# Mutating a minibinder against fructoselysine 6-phosphate deglycase

The target is the SIS domain of fructoselysine 6-phosphate deglycase from Shigella flexneri.

Target sequence: IVEEMVKRDIDRIYFVACGSPLNAAQTAKHLADRFSDLQVYAISGWEFCDNTPYRLDDRCAVIGVSDYGKTEEVIKALELGRACGALTAAFTKRADSPITSAAEFSIDYQADCIWEIHLLLCYSVVLEMITRLAP

Starting binder sequence: GFRPFKRKVDPYSPEMKEKILELAEFIAEENGFEIEDDDDDHVVELYADEDAEYVLVLYAENDRIRAEVVKQ

The two are predicted to dock like this:
Amino acid sequence: IVEEMVKRDIDRIYFVACGSPLNAAQTAKHLADRFSDLQVYAISGWEFCDNTPYRLDDRCAVIGVSDYGKTEEVIKALELGRACGALTAAFTKRADSPITSAAEFSIDYQADCIWEIHLLLCYSVVLEMITRLAP
Amino acid sequence: GFRPFKRKVDPYSPEMKEKILELAEFIAEENGFEIEDDDDDHVVELYADEDAEYVLVLYAENDRIRAEVVKQ
């Protein structure tokens, strides 16, 4: 998905989740804030839906994280992003779950220790973007 | 922003290695991760402990730093 984010000149990334994946996204945001001007946001699914960003557009990526692919507020957030032209992606353990229908792209993962995989996936996206966005 | 590549940098230079380590040390400090620096090449690994299921691998490719999540 990073290649597509670069093609679309993505400059704002919204990680949308509930629970522990949100902590992972906040940690990855610290990296972006320390080393770049890439705007990374970690926001709960309910808050994203209740307070949808005004500037949600085709320069945004909305990345929903849902281990079993059924978290309704995350799915709604992806649908809102898609409706506004944002790039949409899902990270999930279940490739044929409802969240994969709500997003343009999906990455499925298999992990016994899920805090670790959430963090490393968020870090990998941010690292790849910040090193590619340097002029 | 972080601009390690405002100009072309040799992927095997000490300058490139220092930038990779700068990122790796920040990540390690934030999370209590271990850093494994493989022999003076440009590959650095980060993981929670020796039994970690996944490793974050940082390395130079052309004029940028790549980041991969690799299962052990």

All structures and effects described here are computed predictions, assessed at the binding interface, rather than measurements.

## Step 1: Phe5 to Leu

What happens when the binder's loop residue Phe5 becomes a smaller Leu?

Prediction: Predicted affinity stays about the same. Neither side chain makes lasting contact with the target, which probably explains why the ring is dispensable. The starting design remains the running best.

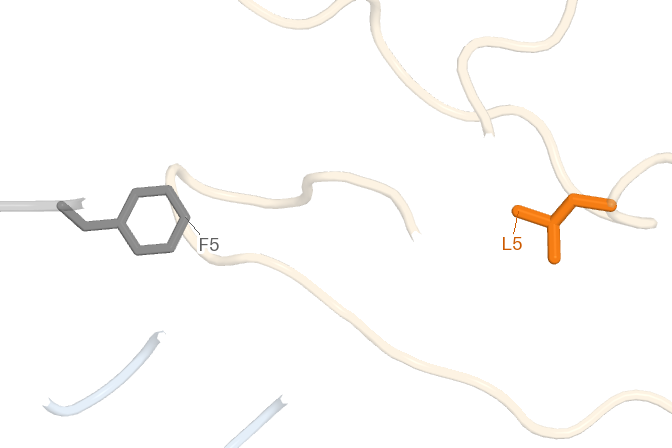
Phe5 to Leu, with the old side chain in gray and the new in orange; target residues, otherwise blue, are too distant to appear. Each close-up shows one of several predicted models, with close polar atoms joined by dashes; the text goes by what most predictions agree on, which may be fewer bonds.

## Step 2: Ala52 to Gly

Does removing a methyl group from a binder loop, Ala52 to Gly, matter?

Prediction: There is little change in predicted affinity, and the mutation is set aside. Ala52 only grazes target Glu116, and Gly has no consistent partner. Next door, binder Glu53 loses its hydrogen bonds to the backbone of target Asp112 and Cys113, though contacts gained elsewhere may compensate.

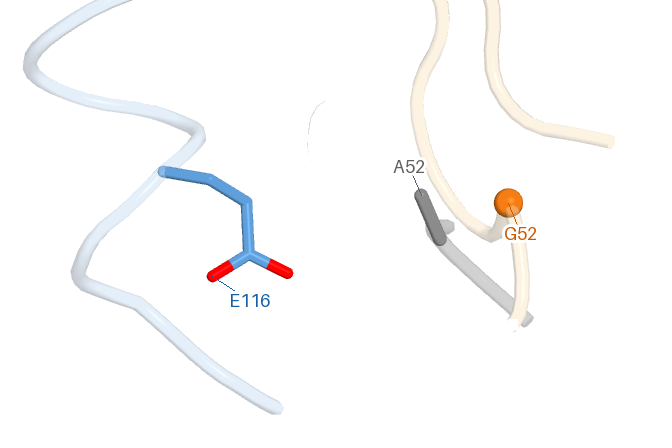
Ala52 to Gly, beside target Glu116.

## Step 3: Arg64 to Gln

How does the binder respond to Arg64 to Gln on its fourth strand?

Prediction: Predicted affinity increases slightly. Arg64 lies against target Arg132, putting two positive charges together. Neutral Gln keeps that contact and adds a hydrogen bond to Arg132, as does the backbone of binder Ile65. Relief of charge repulsion is a likely reason for the gain, and Gln64 joins the running best.

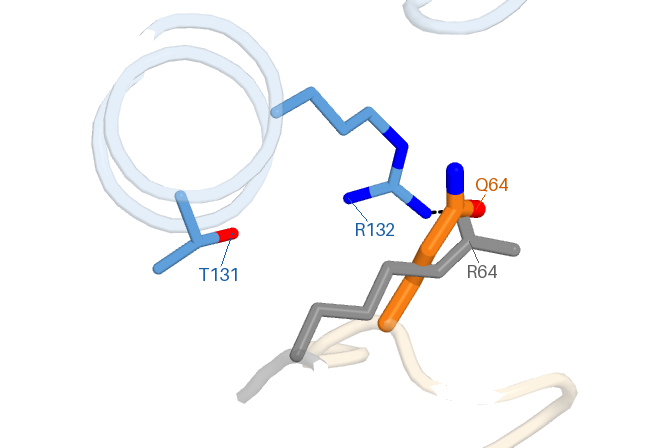
Arg64 to Gln, with target Thr131 and Arg132.

## Step 4: Val69 to Ser

Farther along that strand, what does Val69 to Ser do?

Prediction: Predicted affinity decreases sharply, so Val69 stays. Its branched, nonpolar side chain rests against Leu120 and Leu121 on a target helix, a surface that small, polar Ser would probably cover poorly. The mutant cannot be placed reliably on the target, so this explanation relies on the old contacts alone.

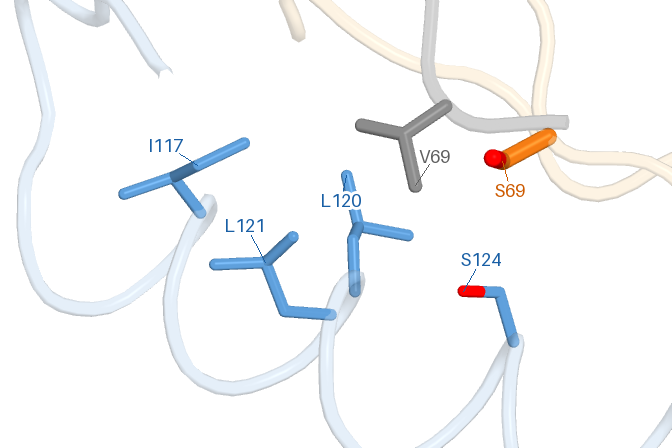
Val69 to Ser, with target Ile117, Leu120, Leu121 and Ser124.

## Step 5: Ala48 to Ser

What comes of adding a hydroxyl to a binder loop with Ala48 to Ser?

Prediction: The mutation increases predicted affinity and enters the running best. Ala48 merely brushes target Trp115 and Glu116, whereas Ser forms a hydrogen bond to Glu116. A carboxylate is a good acceptor for a hydroxyl, which plausibly explains why Ser suits this spot.

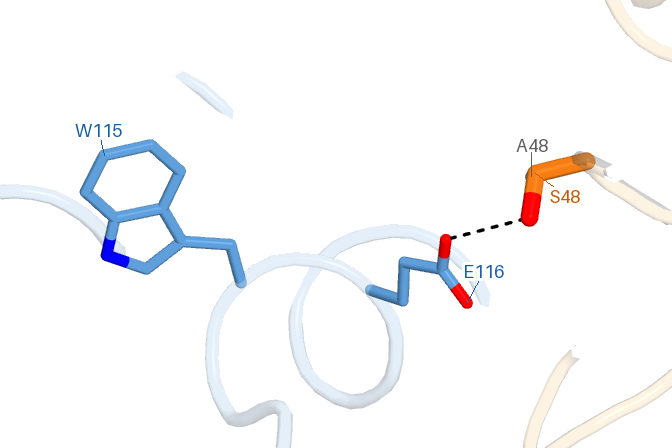
Ala48 to Ser, beside target Trp115 and Glu116.

## Step 6: Glu30 to Tyr

What if Glu30, on the binder's first helix, becomes an aromatic Tyr?

Prediction: Predicted affinity holds roughly level, and Glu30 is retained. Glu makes only marginal contact with target His30 and Tyr123, while Tyr lies against target Thr27 and His30 and hydrogen bonds to the latter. However, binder Phe26 loses contact with target His30, and binder Leu56 with target Leu120, so gains and losses may cancel.

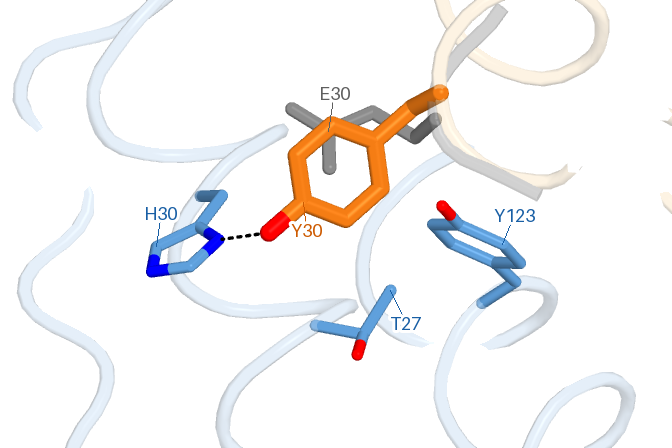
Glu30 to Tyr, with target Thr27, His30 and Tyr123.

## Step 7: Asp51 to Asn

Does neutralizing a binder loop charge, Asp51 to Asn, make a difference?

Prediction: Predicted affinity is essentially unchanged. Neither residue holds a contact with the target, suggesting that this charge matters little to the interface. A few contacts appear elsewhere without evident benefit, and the running best keeps Asp51.

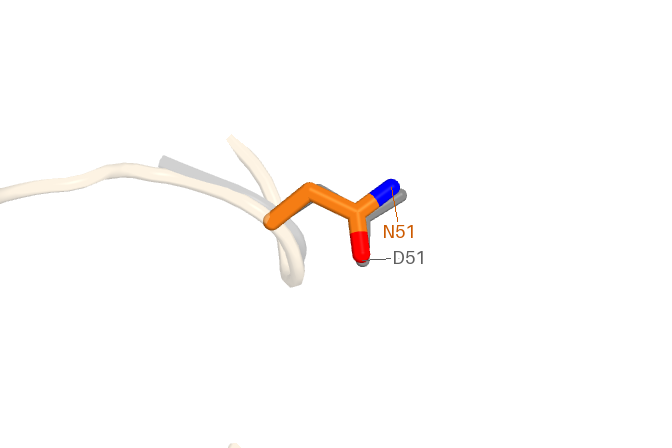
Asp51 to Asn, with no target residue near enough to show.

## Step 8: Leu23 to Phe

How does Leu23 to Phe play out on the binder's first helix?

Prediction: A slight increase in predicted affinity makes this the running best. Leu23 touches target Phe35 and Leu127; Phe keeps both and also reaches target Ile130 and Thr131. The broader ring appears to cover more of this mostly nonpolar patch. Nearby packing shifts too, with binder Leu58 gaining contact with target Leu127 as binder Ile27 loses it.

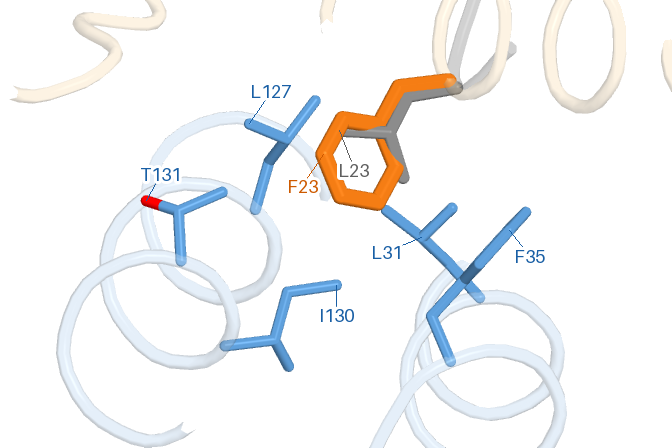
Leu23 to Phe, among target Leu31, Phe35, Leu127, Ile130 and Thr131.

## Step 9: Lys19 to Phe

One helical turn earlier, what is the effect of Lys19 to Phe?

Prediction: Predicted affinity decreases, and the mutation is dropped. Lys19 skims the target's loop residues Ala134 and Pro135, but Phe finds no stable contact. Elsewhere, binder Glu22 parts from target Phe35, and binder Ile65 loses its backbone hydrogen bond to target Arg132. A rigid, nonpolar ring may suit this position less than a flexible, charged chain.

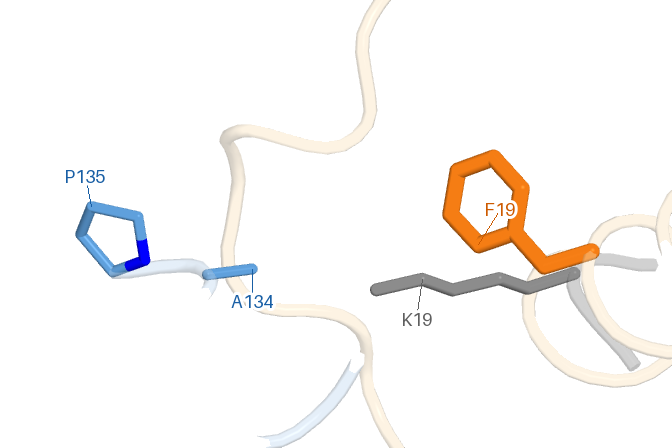
Lys19 to Phe, with target Ala134 and Pro135.

## Step 10: Ile65 to Asn

What follows from making the binder's fourth strand more polar with Ile65 to Asn?

Prediction: This decreases predicted affinity, so Ile65 remains. Both residues touch target Thr131, but the backbone hydrogen bond moves from target Arg132 to Thr131. The salt bridge from binder Arg66 to target Glu128 also disappears, as does the packing of binder Gln64 against target Arg132. Nonpolar Ile may help seat this whole stretch of strand.

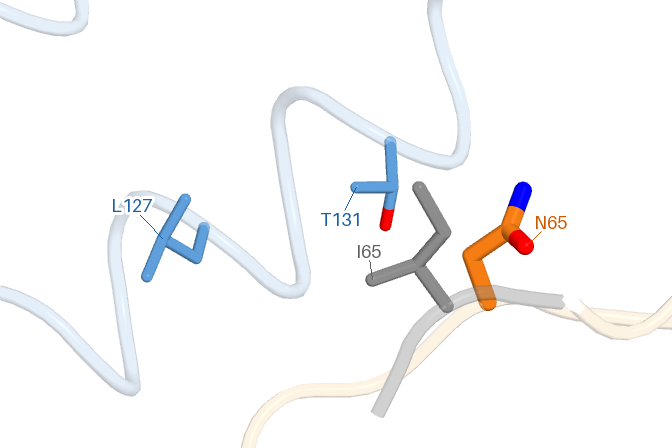
Ile65 to Asn, with target Leu127 and Thr131.

## Step 11: Glu53 to Lys

What does a charge reversal in a binder loop, Glu53 to Lys, bring?

Prediction: Predicted affinity decreases, and the running best keeps Glu53. Despite lying near the target's negatively charged Asp112, Glu fits against target Ala111 and Asp112 and hydrogen bonds to the backbone of Asp112 and Cys113. Lys trades all this for contact with target Ile114, and binder Tyr54 loses target Ala111.

Local fit seems to outweigh charge matching here. The hydrogen bonds alone may not explain the result, since step 2 loses them at no net cost.

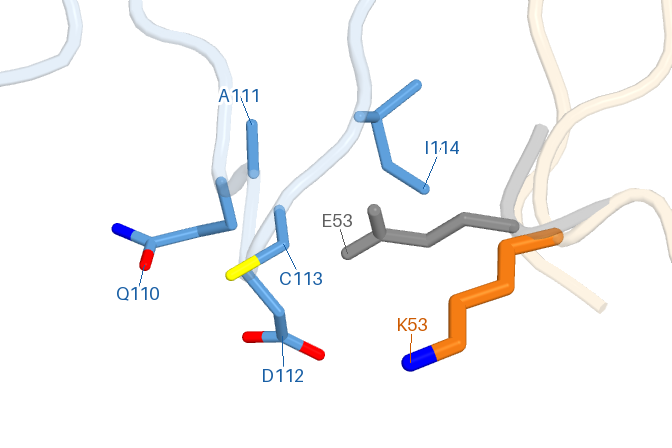
Glu53 to Lys, beside target residues Gln110 through Ile114.

## Step 12: Lys71 to Tyr

Near the end of the binder's chain, does Lys71 to Tyr change anything?

Prediction: Predicted affinity hardly moves, and Lys71 stays. Lys has only a glancing contact with target Gln110, and Tyr settles on no target residue, so the ring apparently adds nothing to the interface.

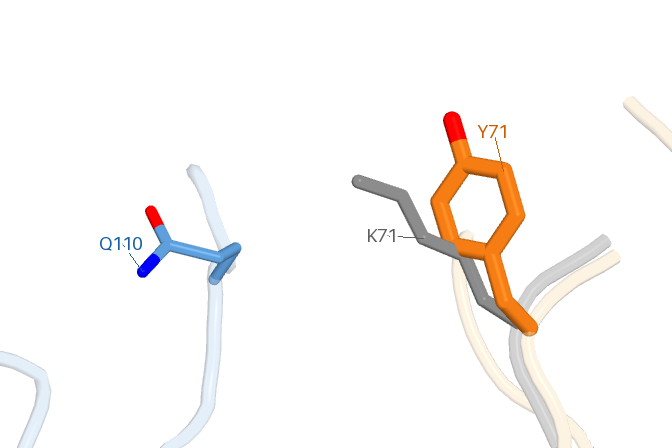
Lys71 to Tyr, with target Gln110.

## Step 13: Ile27 to Trp

Back on the binder's first helix, how does Ile27 to Trp fare?

Prediction: There is a large decrease in predicted affinity, so Ile27 is kept. Ile nestles against target Leu31 and Tyr123. Trp keeps Tyr123 but gives up Leu31 for target Thr27 and Leu119. Binder Asn31 loses its hydrogen bond to target Tyr123, and binder Arg66 its salt bridge to target Glu128. The bulky indole probably fits only by shifting the surrounding interface.

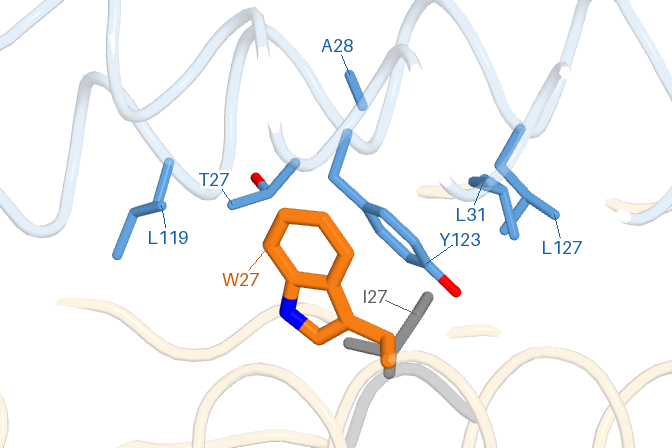
Ile27 to Trp, among target residues including Thr27, Leu31, Leu119 and Tyr123.

## Step 14: Phe23 to Ala and Asn31 to Phe

What happens when that helix takes Phe23 to Ala and Asn31 to Phe together?

Prediction: Predicted affinity decreases steeply, and neither mutation is carried forward. Ala removes the ring that covers target Phe35, Leu127, Ile130 and Thr131, while Phe at position 31 lacks the polar group for Asn's hydrogen bond to target Tyr123. Either change could be responsible, or both. The modelled complex is too uncertain to reveal the new contacts.

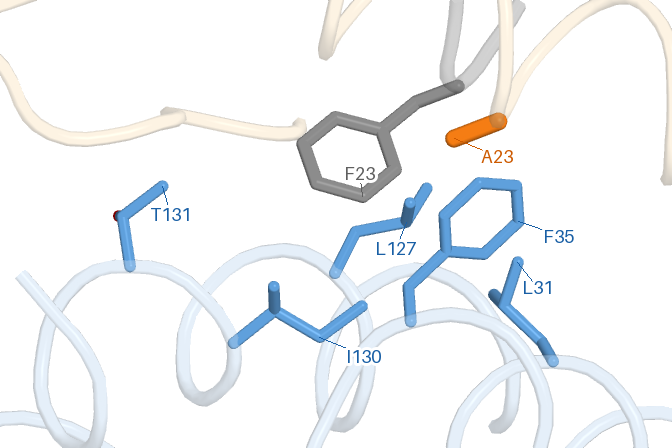
Phe23 to Ala, with target Leu31, Phe35, Leu127, Ile130 and Thr131.

## Step 15: Lys19 to Arg and Glu36 to Lys

What results from pairing Lys19 to Arg, on the binder's first helix, with Glu36 to Lys, on its first strand?

Prediction: Predicted affinity increases, and both mutations join the running best. Where Lys19 only skims the target, Arg hydrogen bonds to the backbone of target Ala134, a role that suits its donor-rich guanidinium group. Binder position 36 has no lasting target contact before or after. The new bond is a plausible contributor, but the charge reversal could also matter, and neither mutation is tested alone.

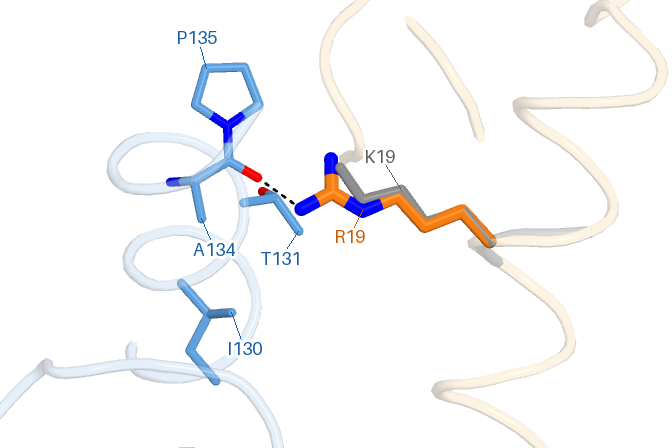
Lys19 to Arg, with target Ile130, Thr131, Ala134 and Pro135.

## The final design

The overall best design carries Lys19 to Arg, Leu23 to Phe, Glu36 to Lys, Ala48 to Ser and Arg64 to Gln. Its predicted affinity is far higher than the starting design's, and its interface is modelled with confidence.

Final binder sequence: GFRPFKRKVDPYSPEMKERILEFAEFIAEENGFEIKDDDDDHVVELYSDEDAEYVLVLYAENDQIRAEVVKQ

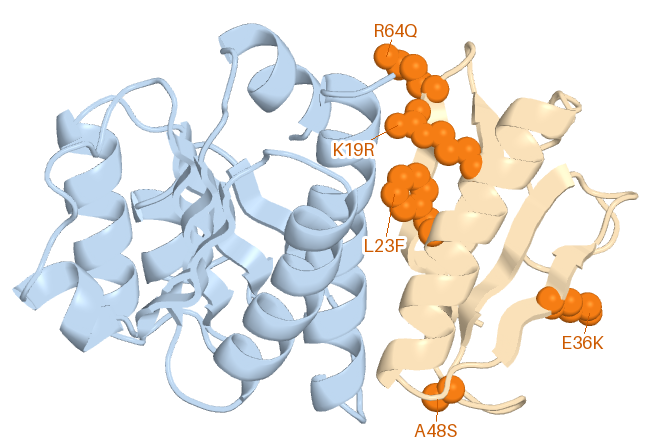
The final complex, with the target in pale blue, the binder in pale orange and the mutated side chains as orange spheres.

## What this target wants from a binder

The predictions favor well-fitted nonpolar side chains against the target's helices. Binder Phe23 covers the patch around target Phe35 and Leu127, binder Ile27 meets target Leu31 and Tyr123, binder Ile65 rests on target Thr131, and binder Val69 on target Leu120 and Leu121. The binder's Phe26, Phe33 and Tyr54 add further packing, although no step tests them.

Around that core, the predictions favor polar residues with specific partners: a hydroxyl at binder position 48 for target Glu116, Glu at 53 for the target loop around Asp112, and neutral Gln at 64 beside target Arg132. Arg at 19, reaching the backbone of target Ala134, is favored in combination with Lys at 36.

They argue against polar replacements at binder positions 65 and 69, Trp at 27, Phe at 19, Lys at 53, and Ala at 23 combined with Phe at 31. The mutations tried at positions 5, 51, 52 and 71, which have little or no target contact in those steps, leave predicted affinity about where it is.